# Reshaping a minibinder against UPF0310 protein KC708_14295

The surface covered by this minibinder had two chemical characters. One part was a largely nonpolar stretch of proline, leucine and isoleucine. Beside it lay an acidic patch, where a helix and nearby loops displayed glutamate and aspartate. The target was UPF0310 protein KC708_14295 from an Anaerolineae bacterium. Every structure and binding effect described here came from computation, not experiment.

Target sequence: MSRYWIGIASSNHVAIGVEGGFCQLGHGKHTPVMRLKPDDWLIYYAPRTQLKGGDKVQSFVAIGQILEGEPYQHAQTEQFTPWRRDVNYLDAETAPIRPLLHILNCIHDPQHWGMQFRRSLFEIDQHDFEIIADAMNVSEAVEPQAG

Starting binder sequence: MRRERREERQFRRNIALLRRIRERIRRANGERRESLRRSFRALVAYLLSEAKSDRERRRFFSALAAILR

The binder had 69 residues, so every residue numbered 93 or higher belongs to the target. On the binder's first helix, R13 formed a salt bridge with E93, R20 hydrogen-bonded to N137 and the D134 backbone, and R24 paired with E130, D134 and E143. L17 and I21 supplied nonpolar contacts among them. On the second helix, R32 paired with E130, while S39, A42, L43 and Y46 lay along the target stretch from R98 to I103.

## R13K + R24F + R32K + L43M

This mutant made the modelled interaction far weaker than that of the starting design. No reliable bound arrangement emerged, leaving only the old contacts to interpret. All three arginines had formed salt bridges, and L43 had rested on the target's P99. Lysine keeps the positive charge, but phenylalanine at 24 offered none to three acidic neighbours. That mismatch may have contributed, though the replacements were not tested separately.

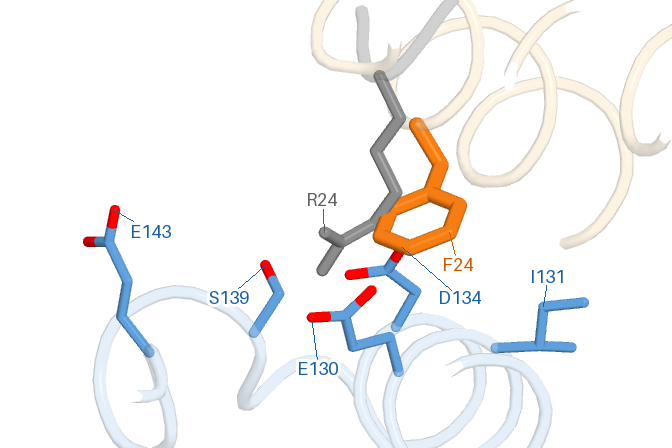
R24F near target E130, D134 and E143, with the old side chain in gray, the new one in orange and target residues in blue. The close-ups each come from a single predicted structure, whose polar contacts are dashed; a bond that most other predictions lack is treated as absent in the text.

## L17F + E34R + A42K + L47F

The modelled interaction grew stronger, and this mutant became the best design so far. F17 kept the leucine's contacts with target D134 and A135 and also reached L100. K42 still touched H102, but added a hydrogen bond to its backbone and a contact with I103. F47 met P99, whereas L47 had had no lasting partner. Position 34 stayed out of the interface.

Nearby, binder L43 gained I103, and I21 shifted from I131 to D134. Larger side chains seem to have filled space along the nonpolar stretch, and all four replacements were carried forward.

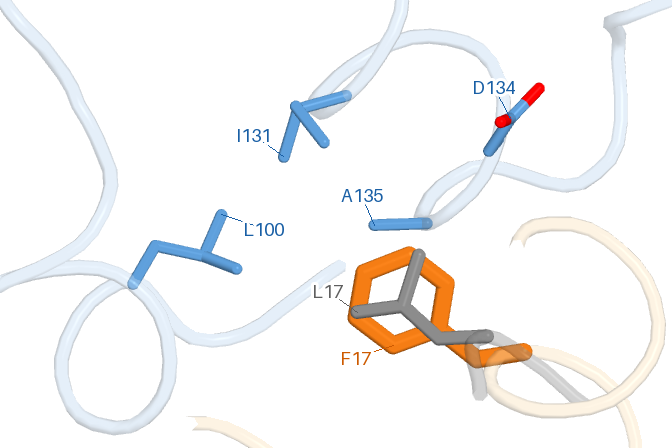
L17F beside target L100, I131, D134 and A135.

## F11L + I21V + N29G + S39D

These replacements left the modelled interaction about the same and were not kept. Binder positions 11 and 29 made no stable target contact before or after. D39 stayed against I103 and added a hydrogen bond to H127, while the shorter V21 only grazed D134. A small gain and a small loss may have cancelled, or neither mattered much.

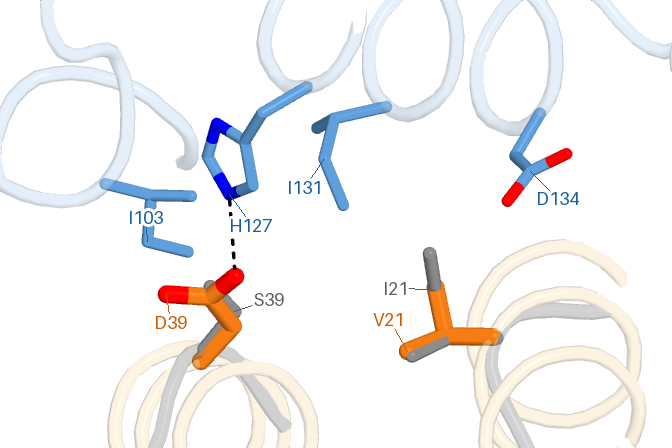
S39D and I21V with target I103, H127, I131 and D134.

## F17M + R20V + I21A

Compared with the best design so far, the modelled interaction was much weaker, and the binder could not be placed with confidence. F17 had covered L100, D134 and A135, R20 had hydrogen-bonded to D134 and N137, and I21 had leaned on D134. Valine's side chain cannot form hydrogen bonds, and all three replacements removed bulk, so together they probably hollowed out the face that met D134.

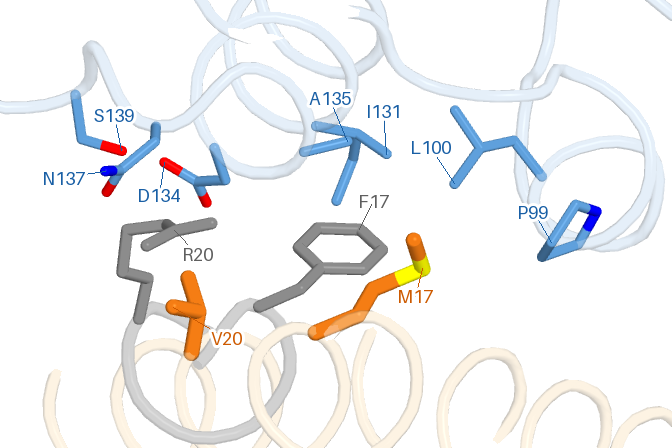
R20V and F17M near target L100, D134, A135 and N137.

## A28S + S35R + S39D

Here the modelled interaction strengthened, and the mutant took over as the best design so far. Binder S35 had only brushed H127. R35 lay against that histidine and hydrogen-bonded to it, to N105 and to the I103 backbone. Arginine's length and multiple hydrogen-bond donors suit such a spread of polar partners.

D39 touched I103 as serine had, and loop position 28 remained off the interface. The new contacts suggest a role for R35, but it was never introduced alone. All three replacements were carried forward.

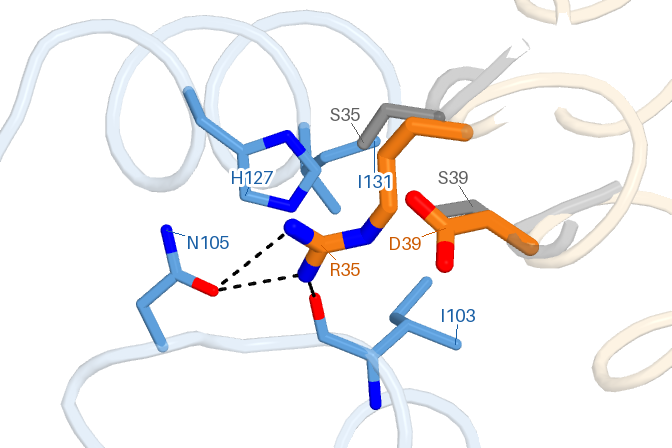
S35R and S39D among target I103, N105, H127 and I131.

## R20Y + R35M + Y46W

A weaker modelled interaction followed. M35 still lay against H127 but lost the arginine's hydrogen bonds, and binder R32 also let go of H127. Y20 kept a hydrogen bond to N137 and reached S139, yet gave up the bond to the D134 backbone. W46 covered R98 and P99 as tyrosine had. New contacts from F17 to I131 and from D39 to H127 apparently did not make up for the lost polar interactions.

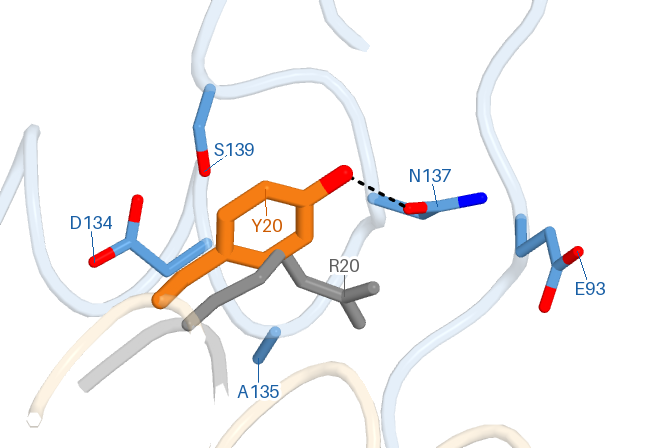
R20Y near target D134, N137 and S139.

## R24A + R27Y + R32M + D39E

The modelled interaction weakened sharply, with no dependable complex to inspect. In the best design so far, R24 paired with E130, D134 and E143, R27 with E143, and R32 with E130. This mutant removed all three positive charges and lengthened the acidic side chain beside I103. A likely reading is that the binder no longer complemented the acidic patch.

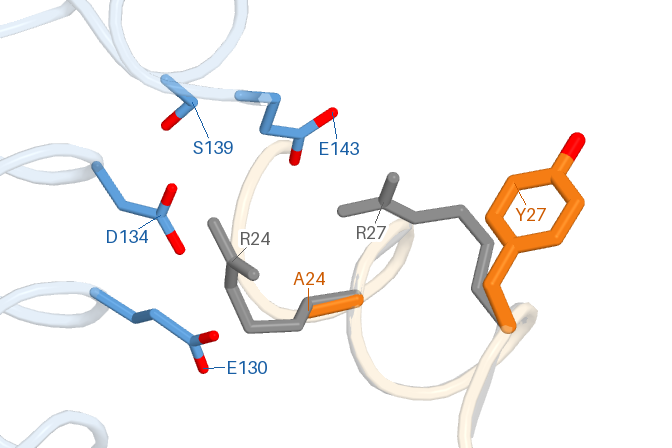
R24A and R27Y laid onto the earlier design's pose, near target E130, D134 and E143.

## R24E + R27Y + D39N + F47Q

This combination gave a far weaker modelled interaction and no trustworthy placement. Binder R24 and R27 had formed salt bridges with the acidic patch, where a glutamate at 24 would be expected to meet repulsion. F47Q also put a polar amide in place of the ring that had covered P99, while D39N removed a charge beside I103. Their separate effects could not be resolved.

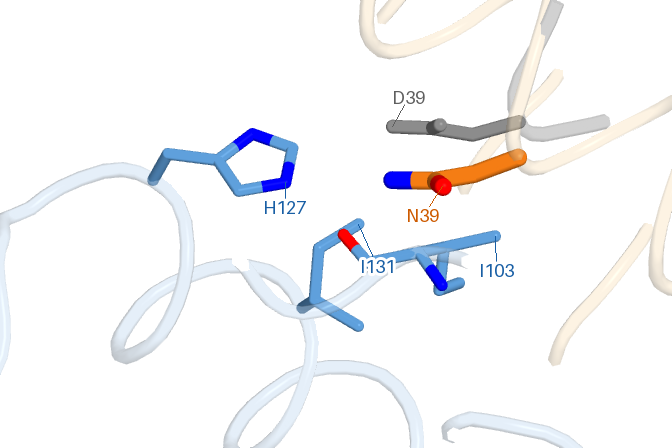
D39N superimposed on the earlier design's pose, with target I103, H127 and I131.

## Q10R + F17E + R32Q + R35L

The modelled interaction became much weaker, and the binding geometry was uncertain. Binder Q10 had only skimmed P96, but the other positions had been well engaged. F17E put a negative charge where a ring had sat between nonpolar L100 and acidic D134, plausibly suiting neither. Glutamine at 32 could not keep the salt bridge to E130, nor leucine at 35 the hydrogen bonds to I103, N105 and H127.

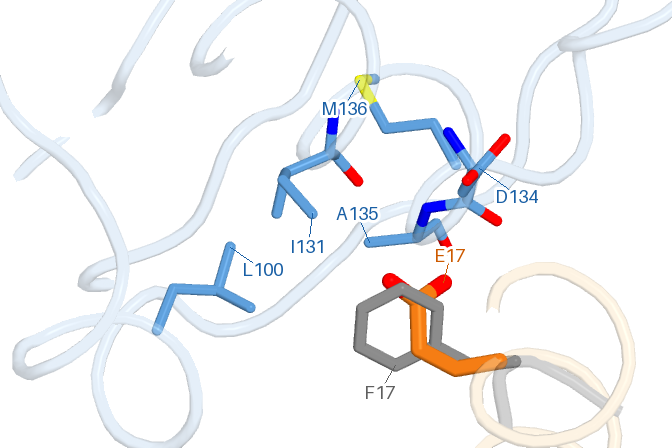
F17E laid onto the earlier design's pose, beside target L100, D134 and A135.

## R13Y + R20K + R35H + L43K

With these replacements, the modelled interaction was far weaker and no convincing complex formed. R13Y removed the charge that had paired with E93, and L43K brought a charge to a site facing nonpolar P99 and I103. Lysine at 20 and histidine at 35 can donate hydrogen bonds, but they lack arginine's broad, far-reaching tip and may have been unable to link the same partners.

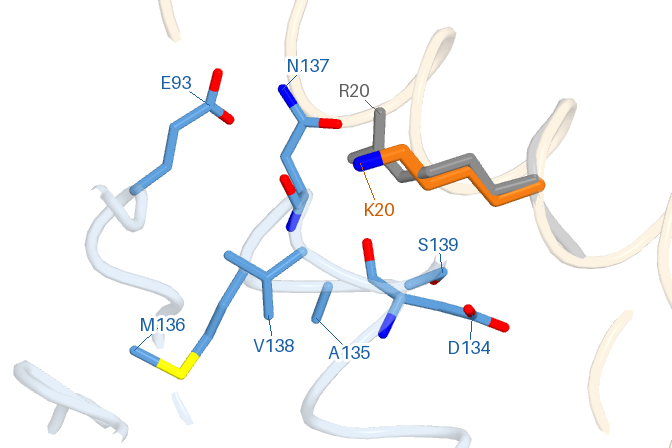
R20K overlaid on the earlier design's pose, near target E93, D134 and N137.

## A16G + I21V + A66E

The modelled interaction was essentially unchanged, so the best design so far stood. Binder positions 16 and 66 had no consistent target contact in either form. V21 again drew back from D134, leaving only a glancing touch. Both mutants containing I21V thus held level, suggesting that the full reach of isoleucine was dispensable.

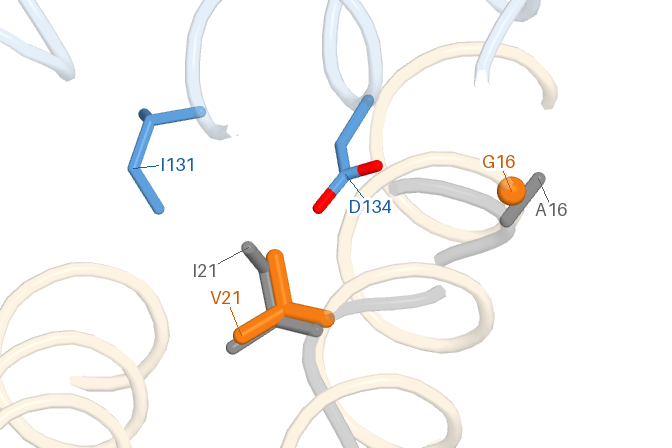
I21V and A16G with target I131 and D134.

## F17V + R20L + Y46I

This mutant greatly weakened the modelled interaction, and its position on the target was unresolved. Two aromatic rings became smaller branched side chains: F17 had contacted L100, D134 and A135, and Y46 had covered R98 and P99. Leucine at 20 could not supply the hydrogen bonds to D134 and N137. Hydrophobicity alone seems to have been a poor substitute for shape and polar bonding.

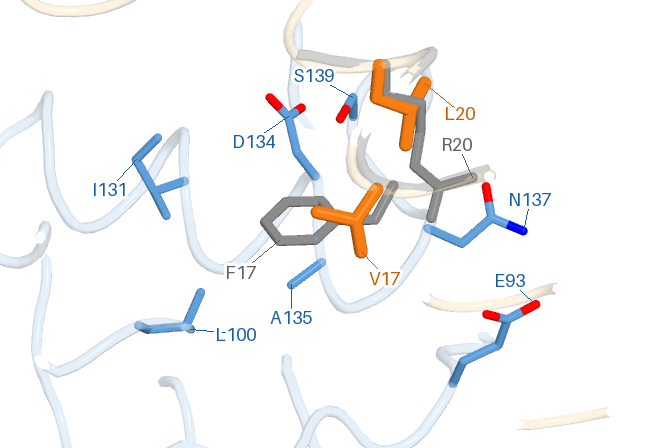
R20L and F17V laid onto the earlier design's pose, near target L100, D134, A135 and N137.

## R20Q + R35E + L43F + Y46M

A much weaker modelled interaction resulted, without a reliable structure. Binder R20 and R35 had both hydrogen-bonded to the target backbone. Glutamine has less reach, and a charged glutamate side chain cannot donate such bonds. L43F and Y46M also reshaped the surface that met P99, so both polar bonding and fit may have suffered.

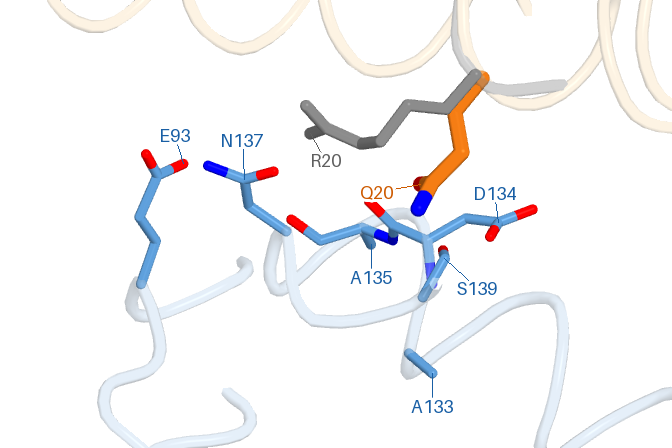
R20Q superimposed on the earlier design's pose, beside target D134, N137 and S139.

## R13S + R35N + L36V + L43V

The modelled interaction got weaker, and each shortened side chain retreated from the target. S13 lost the salt bridge to E93, N35 kept none of the arginine's contacts, V36 lost a faint touch on I131, and V43 scarcely reached P99 and I103. Binder R32 also left H127. Although F17 and I21 settled against I131 and D39 bonded to H127, the lost reach appears to have outweighed those adjustments.

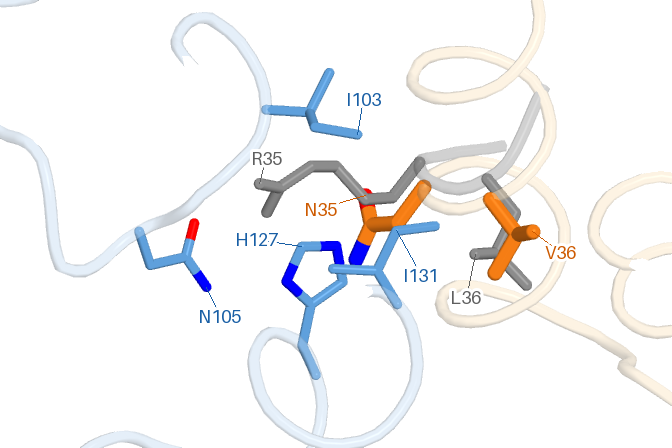
R35N and L36V near target I103, N105, H127 and I131.

## D39E + L43V + Y46E

Together, these replacements made the modelled interaction far weaker and left no credible bound arrangement. Binder D39 had touched I103, L43 had spanned P99 and I103, and Y46 had lain over R98 and P99. A glutamate at 46 might in principle pair with R98, but less nonpolar bulk and more negative charge probably suited this stretch poorly.

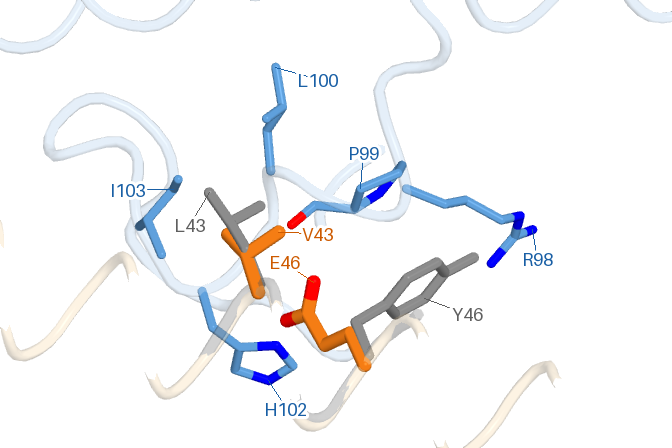
Y46E and L43V overlaid on the earlier design's pose, along target R98, P99 and I103.

## R13Q + R32H + D39N

Relative to the best design so far, the modelled interaction weakened. Q13 still touched E93 but formed no salt bridge. H32 lost H127 and made only slight contact with E130. N39 stayed on I103 and gained a hydrogen bond to H127, while binder R35 lost its bond to the I103 backbone. The new bond seemingly could not offset the missing charge pairs and backbone contact.

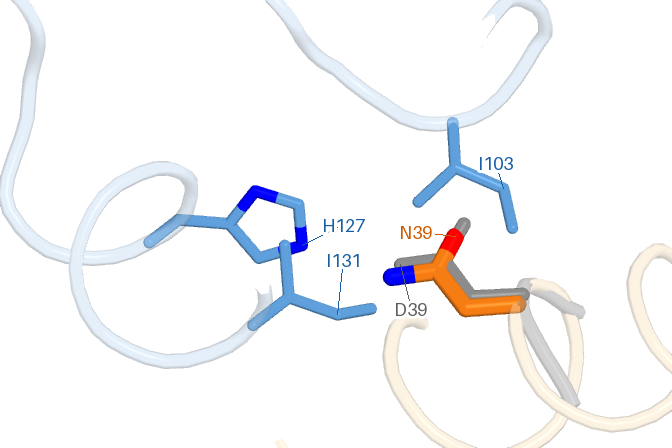
D39N beside target I103, H127 and I131.

## R35S + D39T + F47L

The modelled interaction came out weaker. S35 lost the arginine's hydrogen bonds and hardly reached H127, and L47 no longer met P99. T39 added I131 to its I103 contact, but elsewhere I21 slipped off D134, K42 stopped resting on H102, and L43 left P99. Positions 35 and 47 had returned to their starting residues, so the result was consistent with the larger side chains being useful, without separating them.

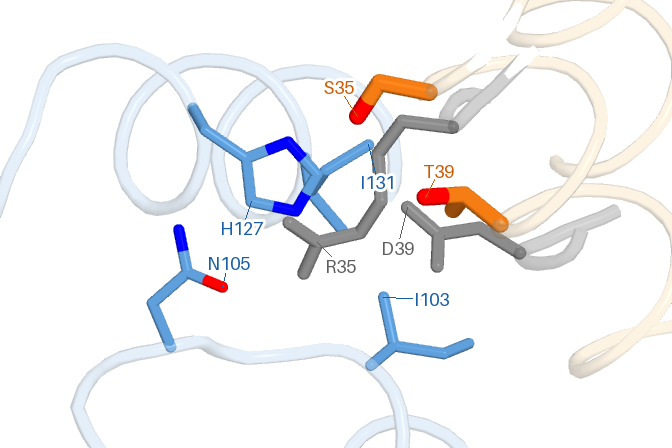
D39T and R35S with target I103, N105, H127 and I131.

## The final design: L17F + A28S + E34R + S35R + S39D + A42K + L47F

The best design overall combined L17F + E34R + A42K + L47F with A28S + S35R + S39D. Its modelled interaction was far stronger than the starting design's, and its interface was predicted with confidence.

Final binder sequence: MRRERREERQFRRNIAFLRRIRERIRRSNGERRRRLRRDFRKLVAYFLSEAKSDRERRRFFSALAAILR

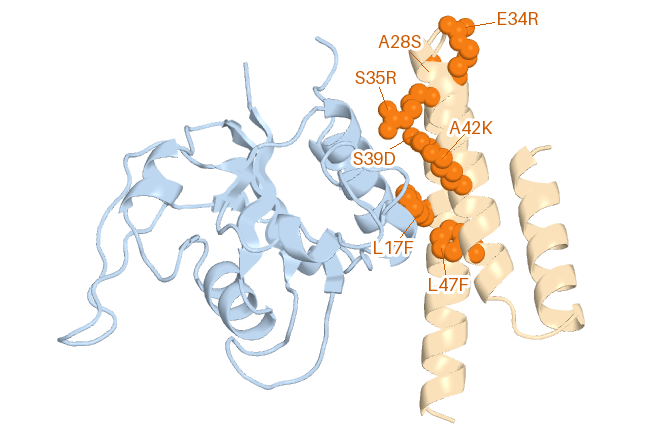
The whole final complex, with the target in pale blue, the binder in pale orange and side chains that differ from the start as orange spheres.

## What this target wants from a binder

The predictions favored long, positively charged side chains facing the target's acids: binder R13 at E93, and R24, R27 and R32 across E130, D134 and E143. They also favored donors long enough to reach the target backbone, with R20 at D134, R35 at I103 and K42 at H102. R20 additionally engaged N137, and R35 linked N105 and H127.

For the nonpolar stretch, the favored design placed F17 against L100 and A135, and gathered L43, Y46 and F47 around P99. Position 21 appeared to accept isoleucine or valine, and position 39 serine or aspartate. A hydrogen bond from position 39 to H127 never accompanied a predicted gain.

Because replacements always came in groups, these individual preferences remain inferences. Taken together, the predictions argued against removing or reversing the interface arginines' charges, shortening side chains that only just reached the target, and putting charged residues at binder positions 17, 43 and 46.